# Editing an antibody Fv against a YgjP-like metallopeptidase domain

The target is a YgjP-like metallopeptidase domain-containing protein from Betaproteobacteria.

Target sequence: MRQARQIFQQRLDHFAPLLGVQWKKLALSNAATRWGSARSDGSIRLNWRLLHFRMPVLDYVVAHELSHLRVMNHSAHFWAVVSSVVPDYPALRQQLKTETVPSWR

Starting Fv, with heavy chain (HC) and light chain (LC) each numbered sequentially: VH: EVQLVESGGGLVQPGGSLRLSCAASGYTFSDYAIHWVRQAPGKGLEWIGGINIWIGLIIFSPKFKGRFTISADTSKNTAYLQMNSLRAEDTAVYYCARLSYSLSYDYWGQGTLVTVSS VL: DIQMTQSPSSLSASVGDRVTITCRASSSDPDDEVHWYQQKPGKAPKLLIYSTSKLQSGVPSRFSGSRSGTDFTLTISSLQPEDFATYYCQQAEYPSITFTFGQGTKVEIK

Predicted complex (target, then binder):
């Protein structure tokens, strides 16, 4: 568990300054229906299963949730923010939809 | 075609050391974790640990932490299990397996036998 | 040792029988998932069912998986001669971030 939190914290600390945001709390999640979430108070939740993926997928989810600290909806502006740090996000998003099954029953 | 091939098994004396290799082919090696699972003669499957080299995650069953180490070499598409201070109860067939993103083991090697006896 | 309780330890059945094997998880978390493997003597395990109920490519449809509460079930709807094997369940555990197998169920033909 400690190693898992450190990996996520390192990736959060990598992307937060690139996106011009600050996060306050990290929690791990076992939820089958979400890869992550962000609240306006700076609370970030990340699915522990991401630790078993390739790093670009983990990084995409981290950047996605941090981008919500700037844009709370999934508008064109939100995706412009995401693409500024993860230009390959469409392929990575598709991979999460097609290769992972725990999120959908 | 995804393939995993274990090697390095053999006869070793108690207290000895052995390094097993798991050569992977047919996929992008760093995209998936490799785990080690063993099976003592006539017994069930026992998880040892695994490595996700790109993420930098190395995990172990508490039973094996301290005696066994796991590493990988991406230039050779190979994962390693280093076993130290071997005991008779470590006698088993050792498998490597690829961890799918559903957290199941979708591909397995054929196993390599390690025998620890005086 | 092994955290998953698998039952029965062995069973005998005839070709054509419906066979049910159960694995009990130690957690009641509804988001937990279980995977099922078949192993024949001298061979590596083979993935049958992943994510509780999803059939791996190339596995016959007579195999199915389901869950009720903390009990996960592998069902073989009509046992065939080639299904004589040992079956294992497996879980990735949260929050420990560990992987565990059941102790196995040996299916013998009567």
């Amino acid at each position: 568990m400690r190693q898992a939190r450190q990996i996520f914290q390192q990736r959060l600390d990598h992307f937060a300054p690139l996106l011009g945001v600050q996060w306050k709390k990290l929690a791990l999640s076992n939820a089958a229906t979400r890869w992550g979430s962000a609240r306006s108070d700076g609370s970030i939740r990340l699915n522990w299963r991401l630790l078993h993926f390739r790093m670009p997928v983990l990084d995409y989810v981290v950047a996605h949730e941090l981008s919500h600290l700037r844009v709370m909806n999934h508008s064109a502006h939100f995706w412009a923010v995401v693409s500024s740090v993860v230009p390959d996000y469409p392929a990575l998003r598709q991979q999460l939809k097609t290769e992972t099954v725990p999120s959908w029953r | 075609e995804v393939q995993l091939v274990e090697s390095g098994g053999g006869l070793v004396q108690p207290g000895g050391s052995l390094r097993l290799s798991c050569a992977a082919s047919g996929y992008t090696f760093s995209d998936y974790a490799i785990h080690w699972v063993r099976q003592a003669p006539g017994k069930g499957l026992e998880w040892i640990g695994g490595i996700n080299i790109w993420i930098g995650l190395i995990i172990f069953s508490p039973k094996f932490k301290g005696r066994f180490t796991i590493s990988a070499d991406t230039s050779k598409n190979t994962a390693y299990l280093q076993m130290n201070s071997l005991r008779a109860e470590d006698t088993a067939v050792y498998y490597c397996a690829r961890l799918s993103y559903s957290l199941s083991y979708d591909y397995w090697g054929q196993g390599t036998l390690v025998t620890v006896s005086s | 040792d092994i955290q998953m309780t698998q039952s029965p330890s062995s069973l005998s059945a005839s070709v054509g029988d419906r066979v049910t094997i159960t694995c009990r998880a130690s957690s009641s978390d509804p988001d937990d998932e279980v995977h099922w493997y078949q192993q024949k003597p001298g061979k590596a395990p083979k993935l049958l069912i992943y994510s509780t109920s999803k059939l791996q490519s190339g596995v016959p449809s007579r195999f199915s998986g389901s869950r009720s509460g903390t009990d996960f079930t592998l069902t073989i709807s009509s046992l065939q001669p080639e299904d004589f094997a040992t079956y294992y369940c497996q879980q990735a555990e949260y929050p420990s971030i560990t992987f565990t197998f059941g102790q196995g169920t040996k299916v013998e033909i009567k």

All structures and changes in binding described here come from computation, and none has been measured.

## HC Leu57→Ala

HC Leu57, in CDR-H2, rests against the target's Gln3, Ile7 and Leu51. With alanine in its place, the variant is predicted to bind far more weakly than the starting design.

The modelled complex no longer has a reliable arrangement, so there are no new contacts to describe. Leucine probably covers a largely nonpolar patch between two target helices, which alanine's methyl group is too short to reach. The starting design remains the best design so far.

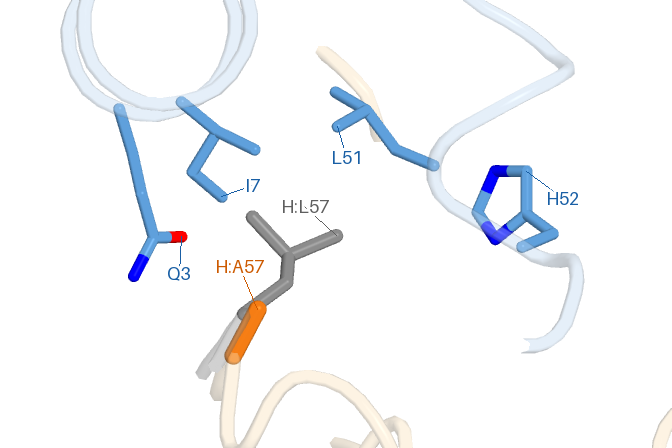
HC Leu57→Ala beside target Gln3, Ile7, Leu51 and His52, with the old side chain in gray, the new one in orange and the target's residues in blue. Each close-up shows one of several predicted models, with close polar atoms joined by dashes; the text counts only contacts that most of the models share.

## LC Ile97→Phe

In CDR-L3, LC Ile97 touches the target's Met1 and Trp48. Computed binding goes up when it becomes phenylalanine.

The ring keeps both partners and also reaches target Ala4 and Leu51, although HC Tyr101 loses its contact with target His52. The likely explanation is that isoleucine leaves part of this hydrophobic surface uncovered, and a longer, flatter side chain buries more of it. The edit is carried forward, and this variant becomes the best design so far.

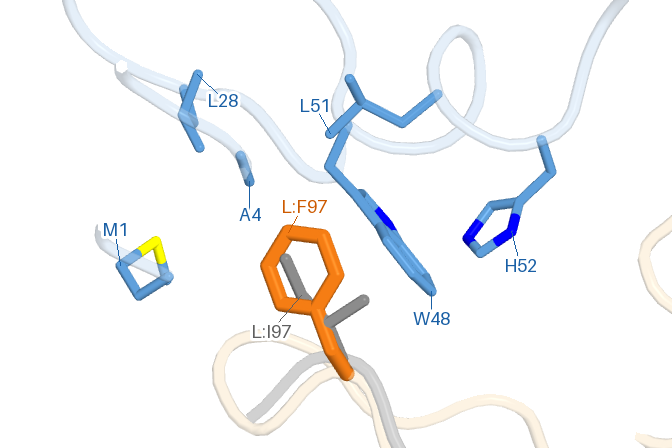
LC Ile97→Phe with target Met1, Ala4, Leu28, Trp48, Leu51 and His52.

## HC Leu99→Gly

HC Leu99 sits in CDR-H3, where its side chain lies against the target's His52. The glycine variant is a much poorer predicted binder than the best design so far.

No dependable binding mode emerges for it. Glycine removes the surface that meets the histidine ring and also gives the backbone more freedom, which could loosen CDR-H3. Either effect may contribute, and this variant cannot separate them. Leucine stays.

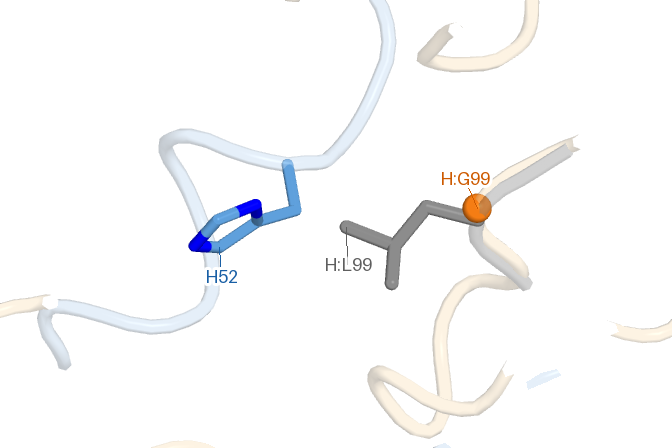
HC Leu99→Gly next to target His52.

## LC Tyr94→Val

LC Tyr94, in CDR-L3, hydrogen-bonds to the backbone of target Leu28 and leans on the target's Leu28, Asn30 and Trp48. Changing it to valine is predicted to weaken binding severely.

The Fv's placement on the target becomes too uncertain to assign contacts. Tyrosine offers a broad ring with a hydroxyl at its tip, a useful combination where a tryptophan lies near an available backbone group. Valine is short and has no polar group on its side chain, so it plausibly fails at both jobs. The edit is dropped.

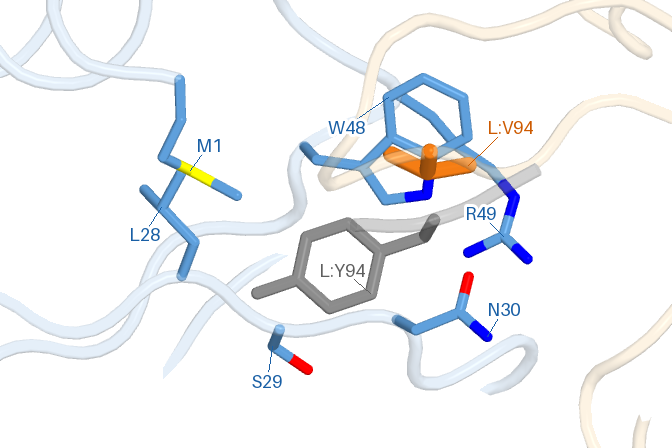
LC Tyr94→Val, with the variant laid onto the earlier design's pose, among target Met1, Leu28, Ser29, Asn30, Trp48 and Arg49.

## HC Leu57→Phe

In the best design so far, HC Leu57 contacts the target's Gln3 and Ile7. Phenylalanine at this position is predicted to be beneficial.

It keeps those contacts and extends to target Ala4, Leu51 and His52. Elsewhere, HC Tyr101 regains target His52, while LC Asp32 loses its hydrogen bond to target Asn30 and LC Phe97 slips away from target Leu51.

Alanine, leucine and phenylalanine now form a consistent series, with predicted binding rising as the side chain grows. That suggests the patch rewards nonpolar coverage and has room for a ring. HC Phe57 joins LC Phe97 in the best design so far.

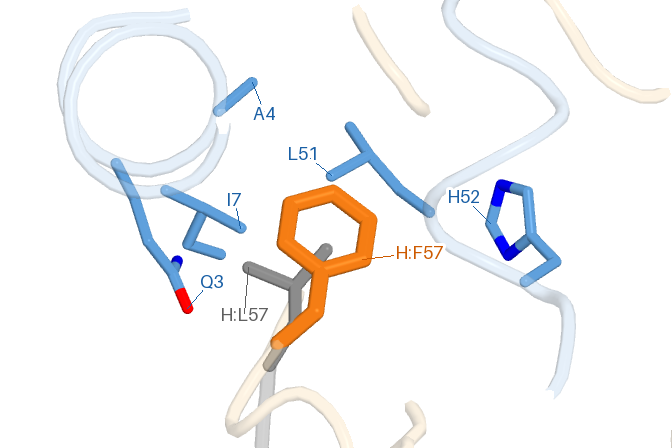
HC Leu57→Phe with target Gln3, Ala4, Ile7, Leu51 and His52.

## HC Ile55→Phe

Also in CDR-H2, HC Ile55 nestles among the target's Ile7, Leu51, Met55 and Leu58. When it is replaced by phenylalanine, computed binding goes down sharply.

The prediction does not settle on a trustworthy complex. These target residues are all hydrophobic, so the problem is more likely shape than polarity. Isoleucine may already fill the available space, leaving no room for a rigid ring unless the loop moves. Isoleucine is retained.

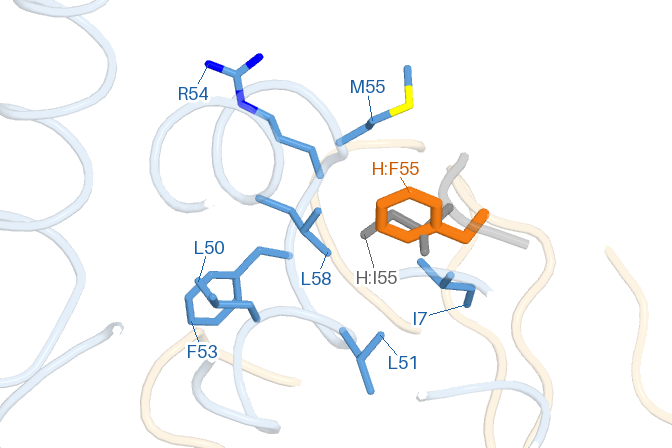
HC Ile55→Phe amid target Ile7, Leu50, Leu51, Phe53, Arg54, Met55 and Leu58.

## HC Trp54→Ser

HC Trp54 spreads its CDR-H2 side chain across the target's Arg54, Met55 and Pro56. With serine there, the Fv is predicted to bind more tightly.

Serine still touches target Arg54 and makes a new hydrogen bond to the backbone of target Met55. Other parts of the interface adjust too. HC Tyr32 forms a hydrogen bond to target Glu99, HC Tyr101 reaches target Thr100, and LC Asp32 recovers its hydrogen bond to target Asn30. HC Phe57 and HC Tyr101 both lose touch with target His52.

A small polar residue seems to suit this spot, where a target loop runs into a helix and offers a backbone partner. Removing the bulky indole may also let the Fv seat itself differently, so the gain need not come from the local hydrogen bond alone. HC Ser54 is carried forward with the two phenylalanines.

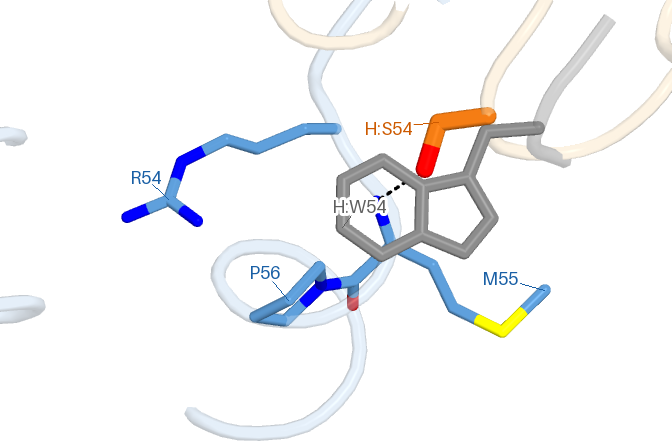
HC Trp54→Ser alongside target Arg54, Met55 and Pro56.

## LC Ser51→Gly

LC Ser51, in CDR-L2, is in contact with the target's Val101. The change to glycine is predicted to be neutral.

Glycine only grazes the valine. LC Lys54 also loses contact with it, while LC Glu33 gains one. Neighbouring binder residues appear able to trade places against this target loop at little cost. The best design so far keeps its serine.

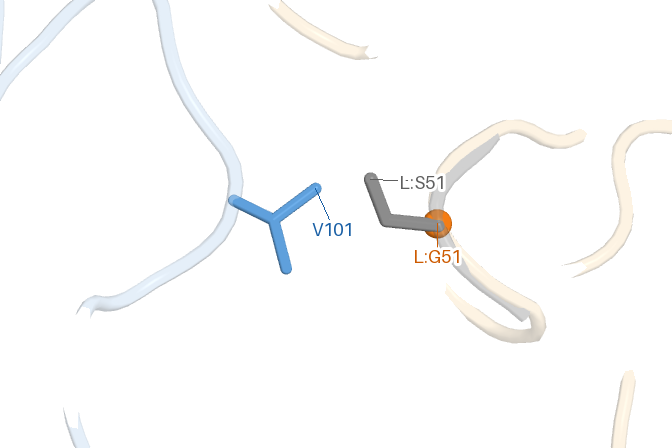
LC Ser51→Gly near target Val101.

## HC Ile55→Ala

With HC Ser54 now beside it, HC Ile55 touches the target's Ile7, Leu51 and Met55. Trimming it to alanine is predicted to be deleterious.

Alanine retains only a faint contact with target Met55. Farther away, LC Lys54 loses target Val101 and LC Tyr94 loses target Met1. Together with the phenylalanine variant, this points to a hydrophobic site with a size preference: alanine probably leaves it underfilled, and phenylalanine probably crowds it. Isoleucine stays in place.

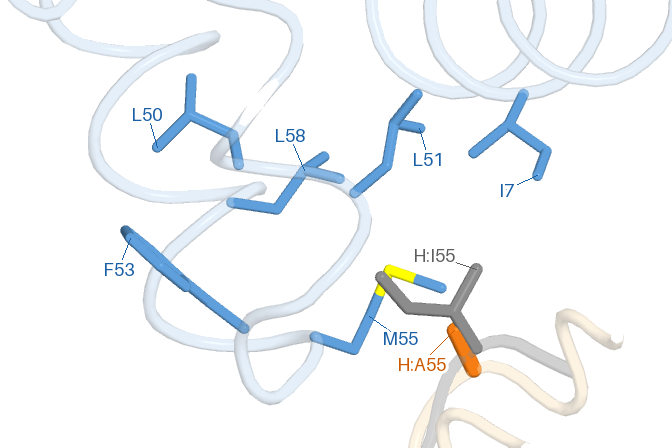
HC Ile55→Ala with target Ile7, Leu50, Leu51, Phe53, Met55 and Leu58.

## HC Ser102→Lys

HC Ser102, in CDR-H3, just brushes the target's Glu99. The lysine variant is predicted to bind more weakly than the best design so far.

Despite the opposite charges, no salt bridge appears, and lysine only skims target Glu99 and Val101. Meanwhile HC Tyr101 loses target Thr100, and LC Ser51 and LC Lys54 both lose target Val101. The long, charged side chain may disturb the fit against this loop without gaining a firm partner of its own. It is not adopted.

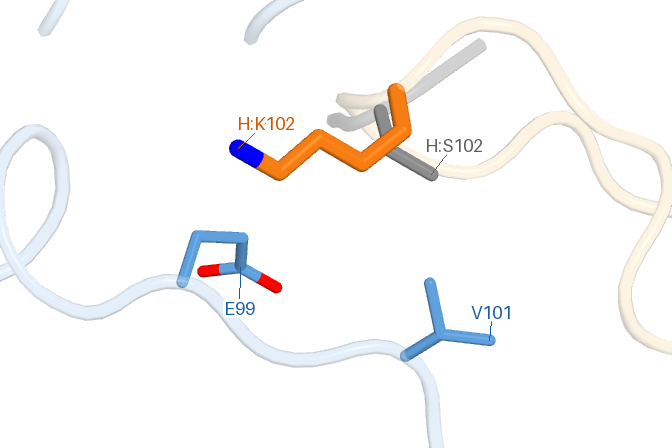
HC Ser102→Lys near target Glu99 and Val101.

## HC Asp31→Ser

In CDR-H1, HC Asp31 lies against the target's Arg54. Substituting serine leaves computed binding about where it was.

Serine makes only marginal contact with the arginine, and LC Ser51 loses its contact with target Val101. The aspartate is not modelled in a salt bridge to begin with, which may explain why removing its charge matters so little. The best design so far is unchanged.

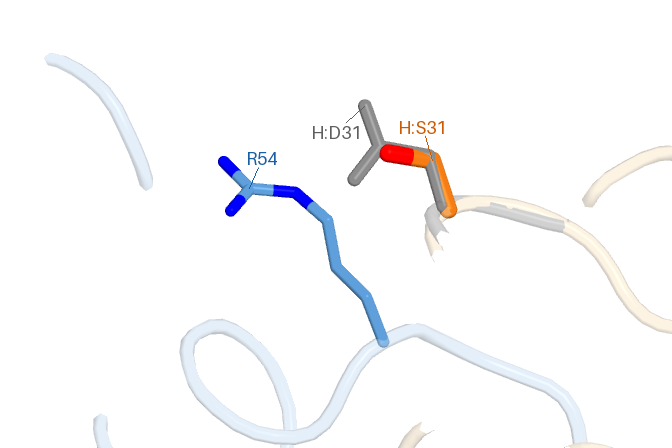
HC Asp31→Ser beside target Arg54.

## HC Ile59→Ser

HC Ile59, in CDR-H2, has only a glancing contact with the target's His52. Serine here makes the Fv a poorer predicted binder.

The serine has no consistent partner on the target. HC Ile55 picks up target Arg54 and HC Phe57 picks up target His52, while LC Ser51 and LC Lys54 lose target Val101. These contacts do not clearly explain the result. One possibility is that isoleucine supports neighbouring binder side chains and so helps indirectly. The edit is discarded.

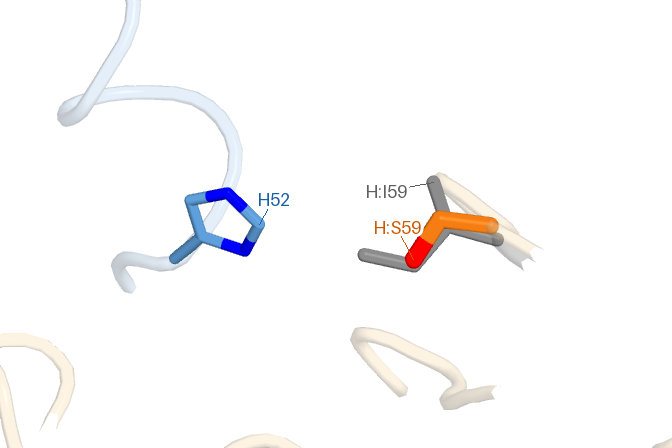
HC Ile59→Ser near target His52.

## LC Phe97→Tyr

LC Phe97 now contacts the target's Met1, Ala4, Trp48 and Leu51. Tyrosine in its place is predicted to neither strengthen nor weaken binding appreciably.

The ring still meets target Met1, Ala4 and Trp48, but no longer Leu51. HC Phe57 gains target His52, and LC Tyr94 loses target Met1. The added hydroxyl makes no hydrogen bond to the target, so the aromatic ring is probably what gives this position its advantage over isoleucine. Phenylalanine is kept.

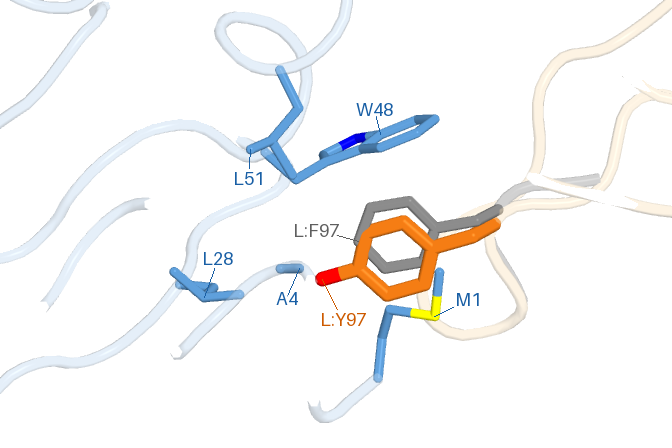
LC Phe97→Tyr with target Met1, Ala4, Leu28, Trp48 and Leu51.

## HC Gly56→Phe

HC Gly56 lies between Ile55 and Phe57 in CDR-H2 and comes only fleetingly near the target's Gln3. Putting phenylalanine here is predicted to be neutral.

The ring has the same slight contact with target Gln3, and nothing changes elsewhere. It most likely points away from the target, where extra hydrophobic surface has little to bury. Glycine remains.

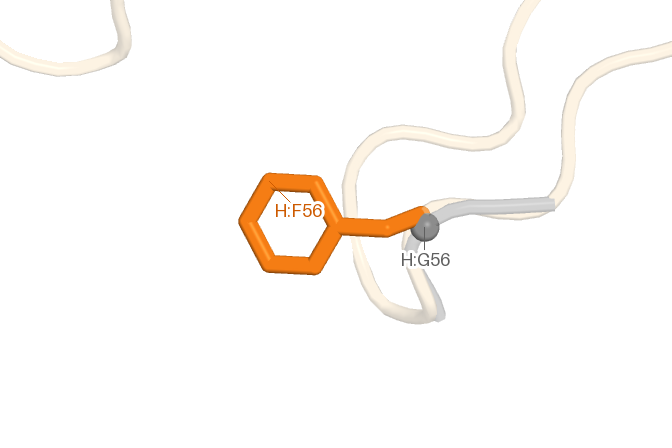
HC Gly56→Phe, with no target residue close enough to be drawn.

## LC Phe99→Trp

LC Phe99, in CDR-L3, sits against the target's His52. The tryptophan variant is about as good a predicted binder as the best design so far.

The indole keeps target His52 and reaches target Trp48, and HC Phe57 also gains contact with the histidine. There seems to be room for a larger ring, but it may add little because several other binder residues already surround that tryptophan. The edit is not carried forward.

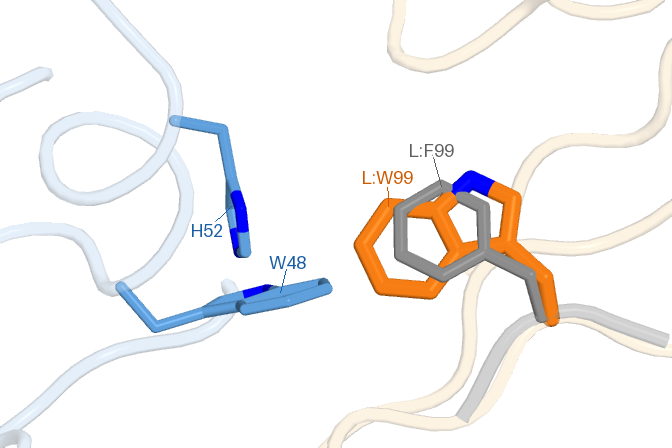
LC Phe99→Trp with target Trp48 and His52.

## The final design

The best design overall combines LC Ile97→Phe, HC Leu57→Phe and HC Trp54→Ser. It is predicted to bind far more tightly than the starting Fv, and its interface is modelled with confidence.

Final sequence: VH: EVQLVESGGGLVQPGGSLRLSCAASGYTFSDYAIHWVRQAPGKGLEWIGGINISIGFIIFSPKFKGRFTISADTSKNTAYLQMNSLRAEDTAVYYCARLSYSLSYDYWGQGTLVTVSS VL: DIQMTQSPSSLSASVGDRVTITCRASSSDPDDEVHWYQQKPGKAPKLLIYSTSKLQSGVPSRFSGSRSGTDFTLTISSLQPEDFATYYCQQAEYPSFTFTFGQGTKVEIK

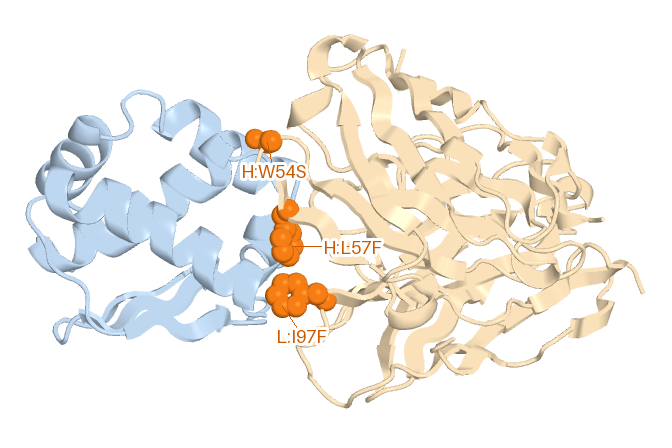
The whole final complex, with the target in pale blue, the binder in pale orange and the side chains that differ from the start as orange spheres.

## What this target wants from a binder

The predictions favor broad coverage of the surface formed by the target's Met1, Ala4, Ile7, Trp48, Leu51 and His52. Phenylalanine does this well at HC 57, and either phenylalanine or tyrosine serves at LC 97. Beside them, HC 55 prefers the medium-sized isoleucine to both a smaller and a larger residue. Leucine at HC 99 and tyrosine at LC 94 are worth preserving, as is isoleucine at HC 59 despite its slight direct contact.

At HC 54, the predictions favor a small serine that can hydrogen-bond to the backbone of target Met55. The final model also has HC Asn52 bonding to the backbone of target Leu51 and Phe53, HC Leu103 against target Trp48, Arg49 and His52, and LC Glu33 in a salt bridge with target Arg105. No variant tests those positions.

The edits to avoid, on these predictions, are shortening the side chains at HC 55, HC 57, HC 59, HC 99 or LC 94, forcing phenylalanine into HC 55, and placing lysine at HC 102. The substitutions tried at HC 31, HC 56, LC 51 and LC 99 are tolerated but bring no computed gain. Added bulk is favored only where the target offers both nonpolar surface to cover and room for the side chain.